A binder for this bacterial thioredoxin-dependent peroxiredoxin faces a chemically mixed site: small nonpolar patches lie among lysines, acidic side chains and polar loops. Covering the nonpolar parts also displaces water from their polar neighbours, which then need suitable partners.

The target sequence is MTSTQRSPTTGDQAPDFTLPAILDQNKTEGAFRLFDTLNKLNSGGVVLFFYPKDNTPGCTIEAIEFTENLEAFAKAGVMIIGISPDPIKMHHKFIDKQSLQVILVSDEEKTALEAYSVWVEKSMFGRKYMGVERSTFLINSKGTIAKAWRKVKVKGHVDEVLEAALAINV

The starting binder sequence is SRRRRRRASREEQRREDERALNVYFAQFLIALEAADSGDNSKENKDRAERLLQRLLQAMEEILRRRRQ

In silico complex, binder last:
């Protein structure tokens, strides 16, 4: 009841989902199951980064920076998952072109995007349209949102997320 | 003191090692379960094997570092 009235934020239980994904750099397709993953971790957590569109400049920089820091995140006990409304075939191309190693989830129906309140109205040149507000959620292994970033600016963001990931283990 | 800082640094490194191994092991278990029961079982078995190799490599690096 309360979750249907406001955007998920720090302290809330993260909305669960199961969606199609590309699971590794060898482009293994499968389902990503958020709470099943959290349960296997037993400690630590997951970063979900929501981004507008594959192979655009900001999204590319963000995904590459997460890939470059995967070992540091693992040392903090955290897995990294990207989510966009792009179809799986676009995720295949994105991973190939940029040599990404993060899991990429496809949310064509916007179910996770809406549950996390990141599918929002945007305006460009006076024209309104729906799109993804770049956002990141750090979720601990108990399914609680430990930190949320909305309206993300890419520069410096991955470092901020890593700092927060290290803090959940204190 | 210098000895206290070295001991604290080694303990932090051990916690980092344990957290990373936990992540790699969880990923391996997820892939292994998918290989046992789902569609794309061959592809998930291959992924599980790659994840096992990553886990073993992490363990070897930890051992090498602690012997120096």
């Amino acid at each position: 009841m309360t979750s249907t009235q406001r955007s998920p934020t720090t302290g809330d239980q993260a909305p669960d989902f199961t969606l199609p994904a590309i699971l590794d750099q060898n482009k293994t397709e499968g389902a990503f199951r958020l709470f099943d993953t959290l349960n296997k971790l037993n400690s630590g957590g997951v970063v979900l980064f929501f981004y507008p569109k594959d192979n655009t400049p900001g999204c590319t920089i963000e995904a590459i920076e997460f890939t470059e820091n995967l070992e540091a995140f693992a040392k903090a006990g955290v897995m990294i998952i990207g989510i966009s409304p792009d179809p799986i075939k676009m995720h295949h191309k994105f991973i190939d072109k940029q040599s990404l190693q993060v899991i990429l989830v496809s949310d064509e129906e916007k179910t996770a995007l809406e549950a996390y309140s990141v599918w929002v109205e945007k305006s460009m040149f006076g024209r309104k349209y729906m799109g993804v507000e770049r956002s990141t959620f750090l979720i601990n292994s108990k399914g609680t949102i430990a930190k949320a970033w909305r309206k993300v600016k890419v520069k410096g963001h991955v470092d901020e997320v890593l700092e927060a990931a290290l803090a959940i283990n204190v | 003191s210098r000895r206290r800082r070295r001991r604290a640094s080694r303990e932090e490194q051990r916690r980092e090692d344990e957290r990373a191994l936990n992540v790699y092991f969880a990923q391996f278990l997820i892939a292994l379960e998918a290989a046992d029961s789902g569609d794309n079982s061959k592809e998930n078995k291959d992924r599980a094997e790659r994840l096992l190799q990553r886990l073993l490599q992490a363990m070897e690096e930890i051992l090498r570092r602690r012997r120096q």

The binder's first helix runs past the target's A74 to G77, M79 and K40, while its second helix faces the target loop from L23 to T28. Every structure and effect here comes from comparing computed models, and none is measured. Each variant is built on the current lead, initially the starting binder, and edits always refer to binder residues.

## Variant 1

What happens with R3Y and R47V?

Prediction: The pair is tolerated, and the lead stays. Position 3 has no lasting target contact with either residue. Binder R47 lies against the target's L23, D24 and T28, whereas valine meets N26 and T28. Binder R50 loses its salt bridge to target D24, but binder V23 and I30 gain nonpolar contacts, which may compensate.

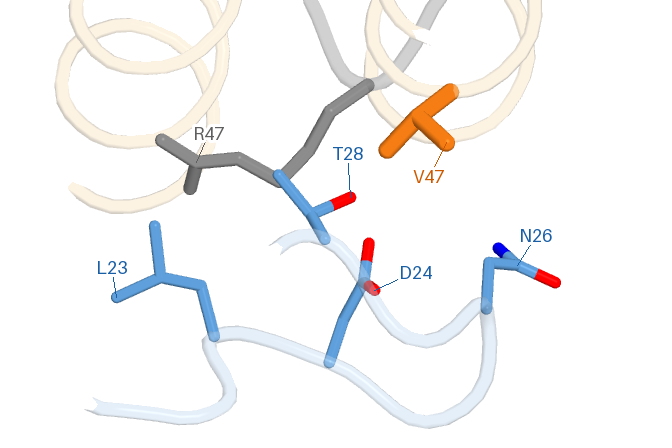
R47V is shown near target L23, D24, N26 and T28, with the old side chain gray, the new one orange and target residues blue. These views use one predicted model apiece and draw its polar contacts as dashes; the text follows the consensus of the predictions, so the two can differ.

## Variant 2

How does the binder respond to R19K, E33D and R47Q?

Prediction: These edits are severely damaging, leaving no reliable binding arrangement. In the lead, binder R19 hydrogen-bonds to the backbone of target K75, E33 pairs with target K40, and R47 rests on the target loop. Lysine and aspartate keep their predecessors' charges but alter reach and geometry. No single edit can be blamed.

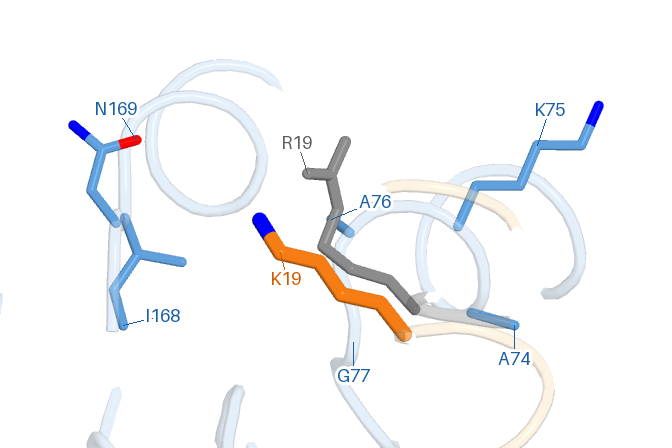
R19K is shown beside target K75, A76, G77 and N169.

## Variant 3

What follows from E33R with E43L?

Prediction: The combination is damaging. Binder E33 forms a salt bridge with target K40; arginine pairs with target D36 instead, but brings positive charge close to K40, a plausible cost. Binder position 43 gives up only a faint contact with target T28.

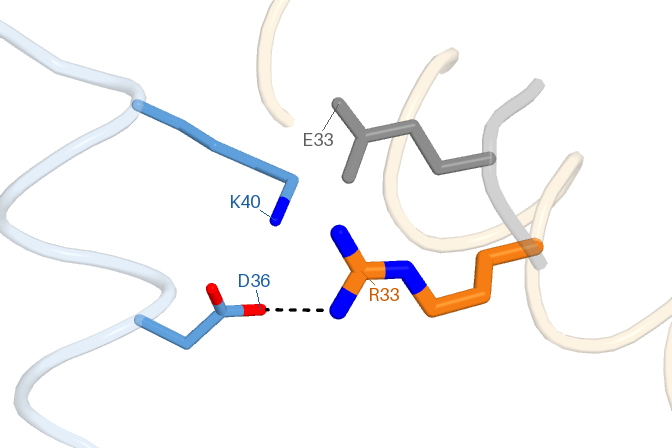
E33R is shown with target D36 and K40.

## Variant 4

What do V23N, L29D and I30D do together?

Prediction: They are very damaging, and the binder has no dependable placement. In the lead, binder V23 covers target A74 and G77, L29 leans on target K40, and I30 meets target T37 and K40. Although K40 is positive, much of its side chain is hydrocarbon, so these polar replacements probably remove useful nonpolar cover.

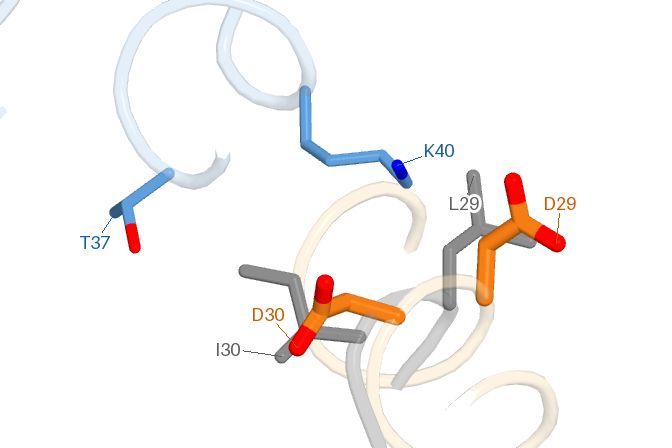
I30D and L29D are overlaid on the earlier pose near target T37 and K40.

## Variant 5

How does a variant with R19Y, N40D and R50H fare?

Prediction: The effect is severely damaging, with no trustworthy complex. All three original residues donate hydrogen bonds: binder R19 to the target K75 backbone, N40 to the target E29 backbone, and R50 to target N26 and T28. R50 also pairs with target D24. Losing both arginines' charge and flexible reach may matter, but the causes are not separated.

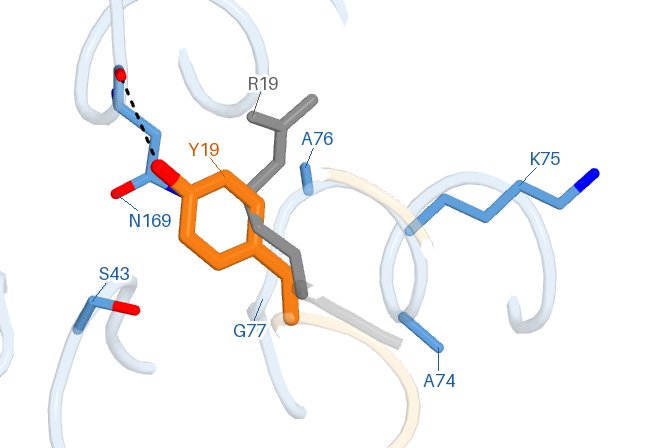
R19Y is shown near target K75, A76, G77 and N169.

## Variant 6

What is the effect of E16P, L29A and E33S?

Prediction: This set is damaging. Binder P16 still touches target K75 and A29 still touches target K40, but S33 loses the salt bridge to K40, and the binder shifts. The missing charge pair, a smaller side chain at 29 and proline's tendency to disrupt helices could each contribute.

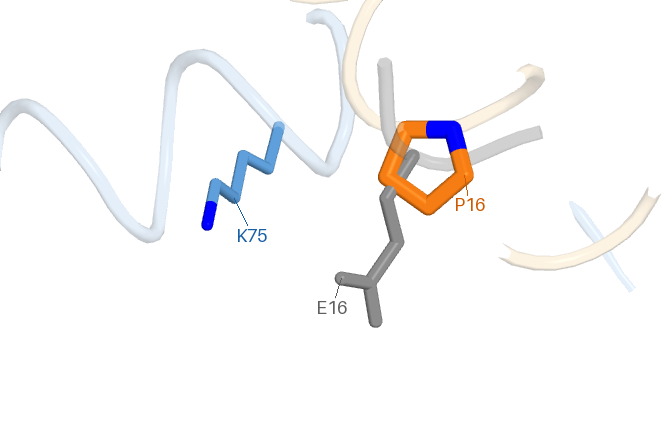
E16P is shown against target K75.

## Variant 7

Where do A20G, Q27N and E33D leave the design?

Prediction: They prove heavily damaging, and no convincing pose remains. In the lead, binder A20 nestles against target A74 and K75, with a backbone hydrogen bond to A74; Q27 touches target M79, and E33 pairs with target K40. Every edit shortens a contacting side chain, and glycine may also loosen the helix.

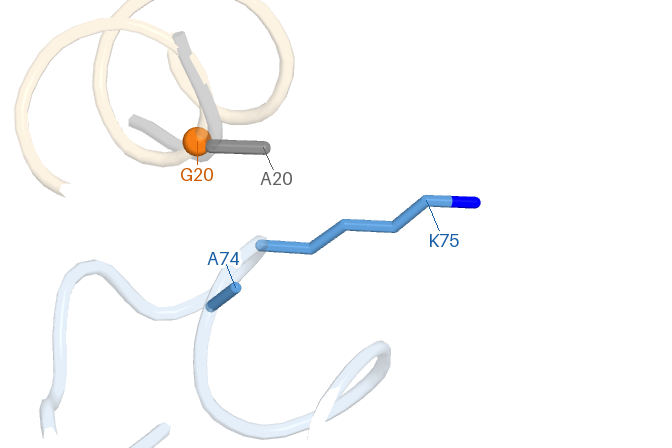
A20G is shown beside target A74 and K75.

## Variant 8

What results from R19G and L29Y?

Prediction: The pair is strongly damaging, leaving the binder's placement uncertain. Glycine removes the side chain that reaches target K75 to G77, while tyrosine puts a larger ring where binder L29 meets target K40. Lost contact, crowding or both could be responsible.

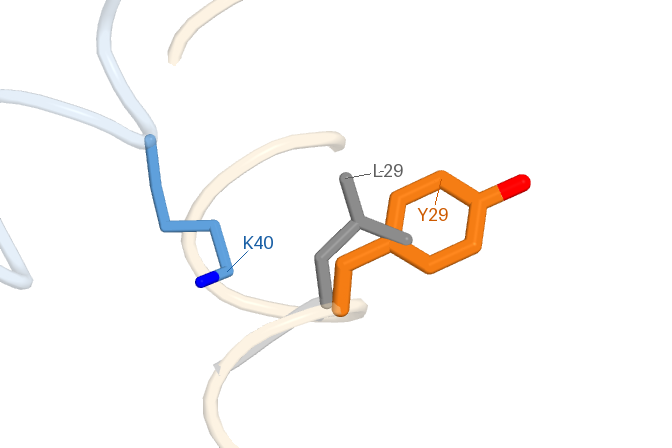
L29Y is overlaid on the earlier pose beside target K40.

## Variant 9

How do E16Q and R47S affect the interface?

Prediction: Together they are advantageous, and both enter the new lead. Binder Q16 keeps glutamate's contact with target K75. Where R47 only rested against the loop, S47 hydrogen-bonds to target D24, N26 and T28, suggesting that a small hydroxyl group suits this polar spot. The binder shifts: its I30 gains target L23 and its N44 gains target T28, while its R50 loses the salt bridge to target D24. Neither edit is tested alone.

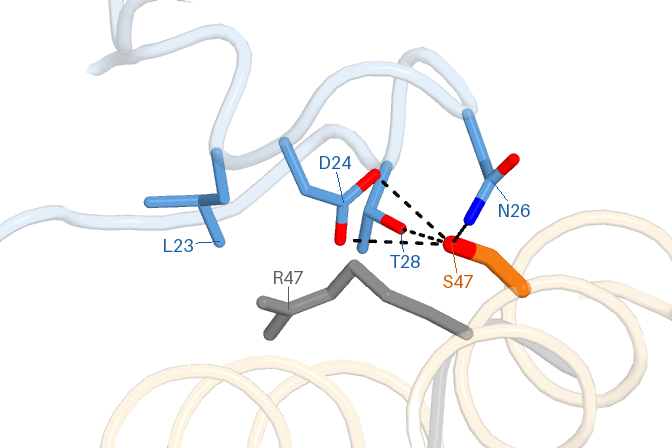
R47S is shown with target L23, D24, N26 and T28.

## Variant 10

What comes of N22R, E33D and L51H?

Prediction: All three are tolerated together, without displacing the lead. Binder position 22 still only grazes the target around L41 and S43. D33 preserves the salt bridge to target K40, so the shorter acid can reach in this pose. Binder H51 makes less contact with target D24 than leucine does.

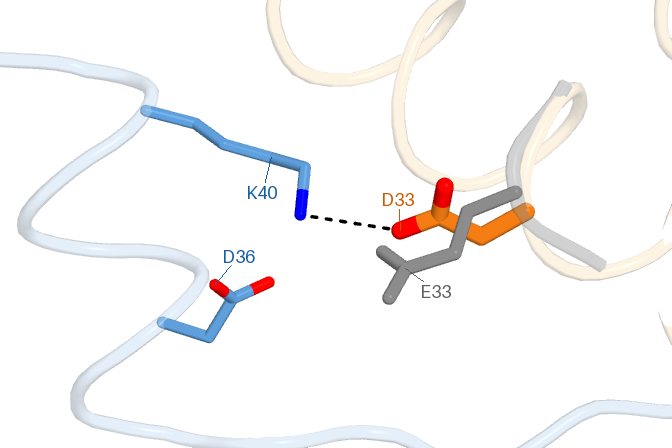
E33D is shown near target D36 and K40.

## Variant 11

What should be expected from A20Q, E43K and A58L?

Prediction: This variant is advantageous and becomes the current lead, carrying all three edits. Binder Q20 retains the backbone hydrogen bond to target A74 and restores contact with target K75. K43 reaches target K27, which glutamate does not; since both are positive, this presumably involves their hydrocarbon stems. Position 58 stays off the target. The added contacts may explain the gain, although binder Y24 loses target A74.

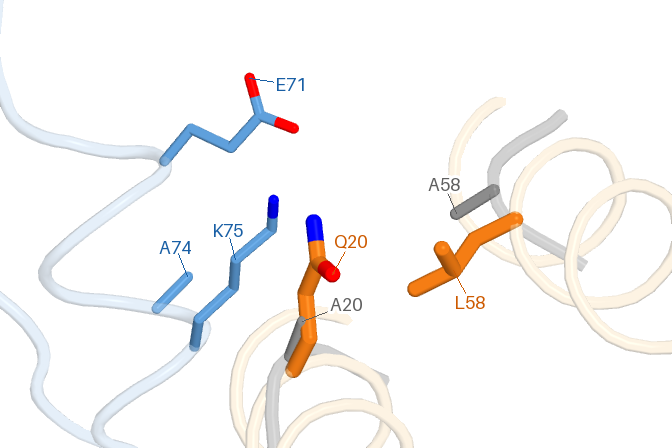
A20Q and A58L are shown with target E71, A74 and K75.

## Variant 12

How does the current lead take I30L and R50Q?

Prediction: The two edits are damaging. Leucine at binder position 30 keeps target K40 but loses target L23. Glutamine at 50 retains the hydrogen bond to target N26 but no longer lies against that residue. Either loss of close fit could be the cost.

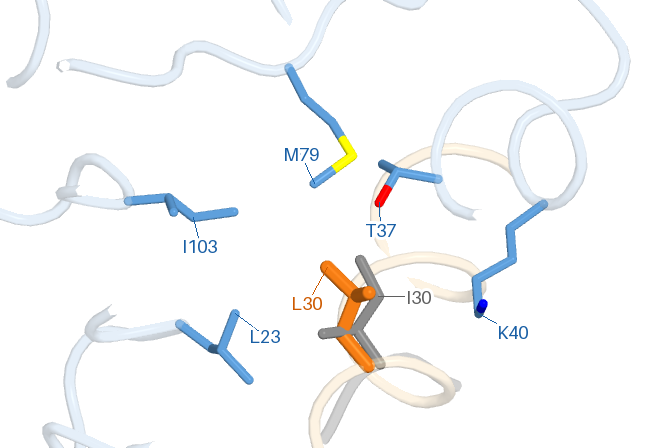
I30L is shown among target L23, T37, K40 and M79.

## Variant 13

What do N22R and L51H bring?

Prediction: They are tolerated, and the lead is unchanged. Binder R22, like asparagine, merely brushes target L41 to S43. H51 turns a faint contact with target D24 into a hydrogen bond. That brings no clear benefit, perhaps because water already serves these groups well.

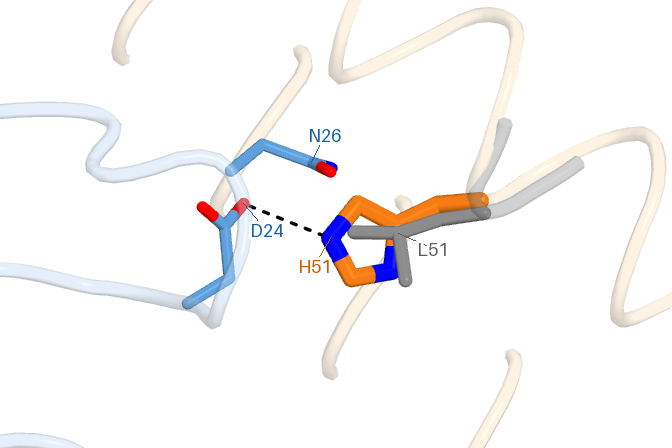
L51H is shown with target D24 and N26.

## Variant 14

What is the outcome of R19Q with N44W?

Prediction: The result is damaging. Binder Q19 keeps target A76 and G77 and hydrogen-bonds to target N169, but loses target K75. W44 extends asparagine's contact with target T28 to L23 and E29, while binder I30 loses target L23 and S47 fits less closely against target N26. The large ring may disturb its neighbours, or arginine may be missed.

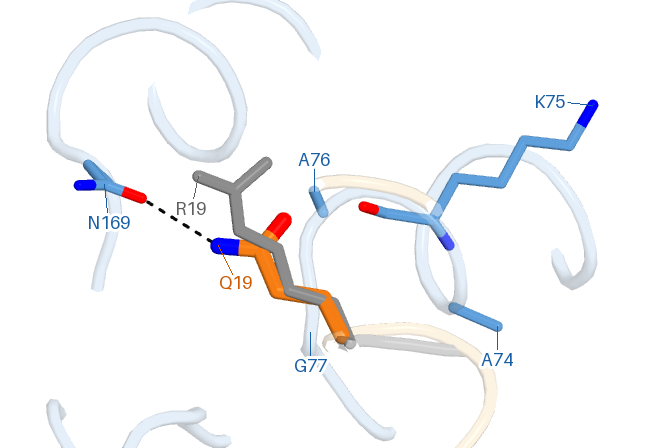
R19Q is shown near target K75, A76, G77 and N169.

## Variant 15

How do Q20L, N22R and I30L combine?

Prediction: The combination is tolerated but not carried forward. Binder L20 still touches target A74, without the backbone hydrogen bond or the contact with target K75. R22 gains a hydrogen bond to target S43, and L30 again loses target L23. This points toward R50Q as the cost in variant 12, though the other edits here could mask a penalty from I30L.

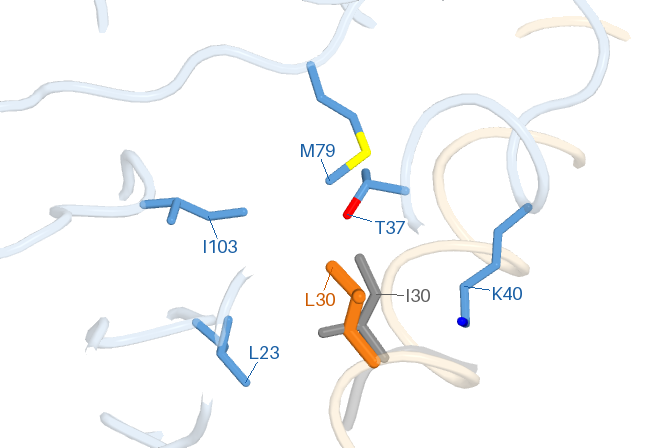
I30L is shown near target L23, K40 and M79.

## Variant 16

What changes with R3Y and E33D?

Prediction: Both are tolerated, and the lead stands. Binder position 3 remains off the target. D33 keeps the salt bridge to target K40 despite lying near the like charge of target D36. This suggests that other edits drive the damage in variants 2 and 7, although those start from a different lead.

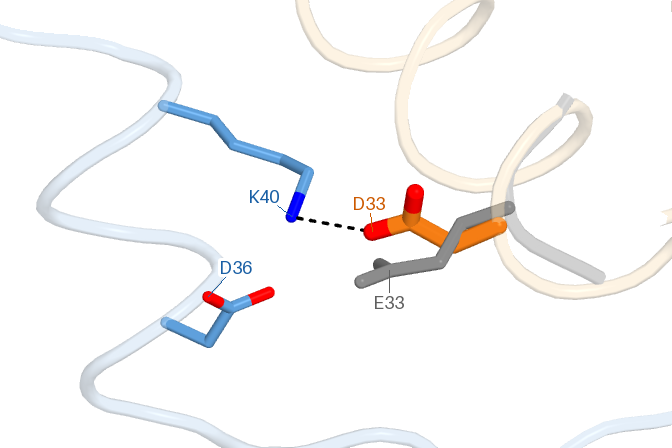
E33D is shown with target K40 and D36.

## Variant 17

What happens when I30D accompanies S47Y?

Prediction: This pairing is severely damaging, with no credible bound arrangement. Aspartate puts charge where binder I30 covers target L23 and K40. Tyrosine puts a bulky ring where binder S47 hydrogen-bonds to target D24, N26 and T28. Either could spoil the fit.

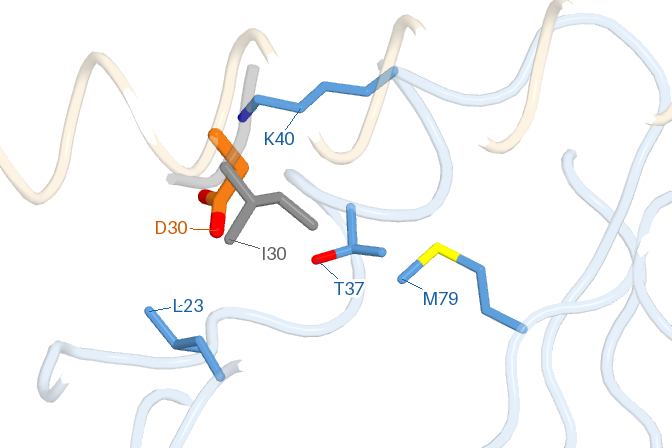
I30D is overlaid on the earlier pose near target L23, T37, K40 and M79.

## What the target favors

The best design is variant 11, carrying E16Q, A20Q, E43K, R47S and A58L. It is predicted to be far better than the start, with a confidently modelled interface.

Its sequence is SRRRRRRASREEQRRQDERQLNVYFAQFLIALEAADSGDNSKKNKDSAERLLQRLLQLMEEILRRRRQ

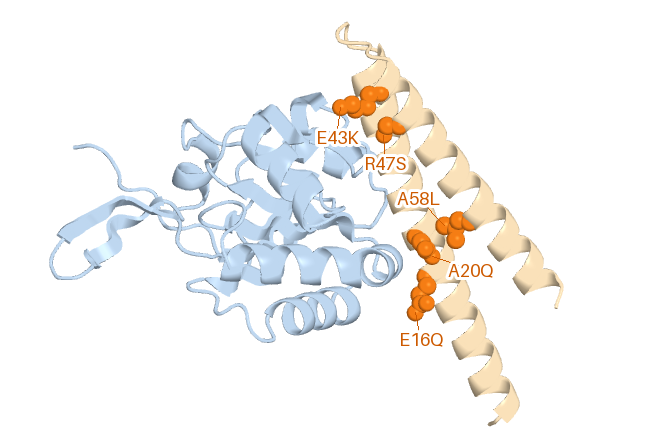
The final complex shows the target in pale blue, the binder in pale orange and the changed side chains as orange spheres.

On the first helix, the predictions favor binder Q16, R19 and Q20 along target A74 to G77. Every variant replacing R19 is damaging, although each includes other edits. Nonpolar binder residues at 23, 26, 29 and 30 cover target G77, V78, L41, L23 and the stem of K40, while binder Q27 meets target M79. Binder position 33 favors an acid, glutamate or aspartate, to pair with target K40.

On the second helix, the predictions favor a small hydrogen-bonding residue at 47 facing target D24, N26 and T28, with binder R50 against target N26, and binder K43 and N44 beside target K27 and T28. Binder positions 3, 22 and 51 appear more permissive.

Since the edits come in groups, the cautions are inferences: avoid aspartate in the nonpolar patch, loss or reversal of the charge at 33, glycine or proline in the contacting helix, and large aromatic rings at 29, 44 or 47.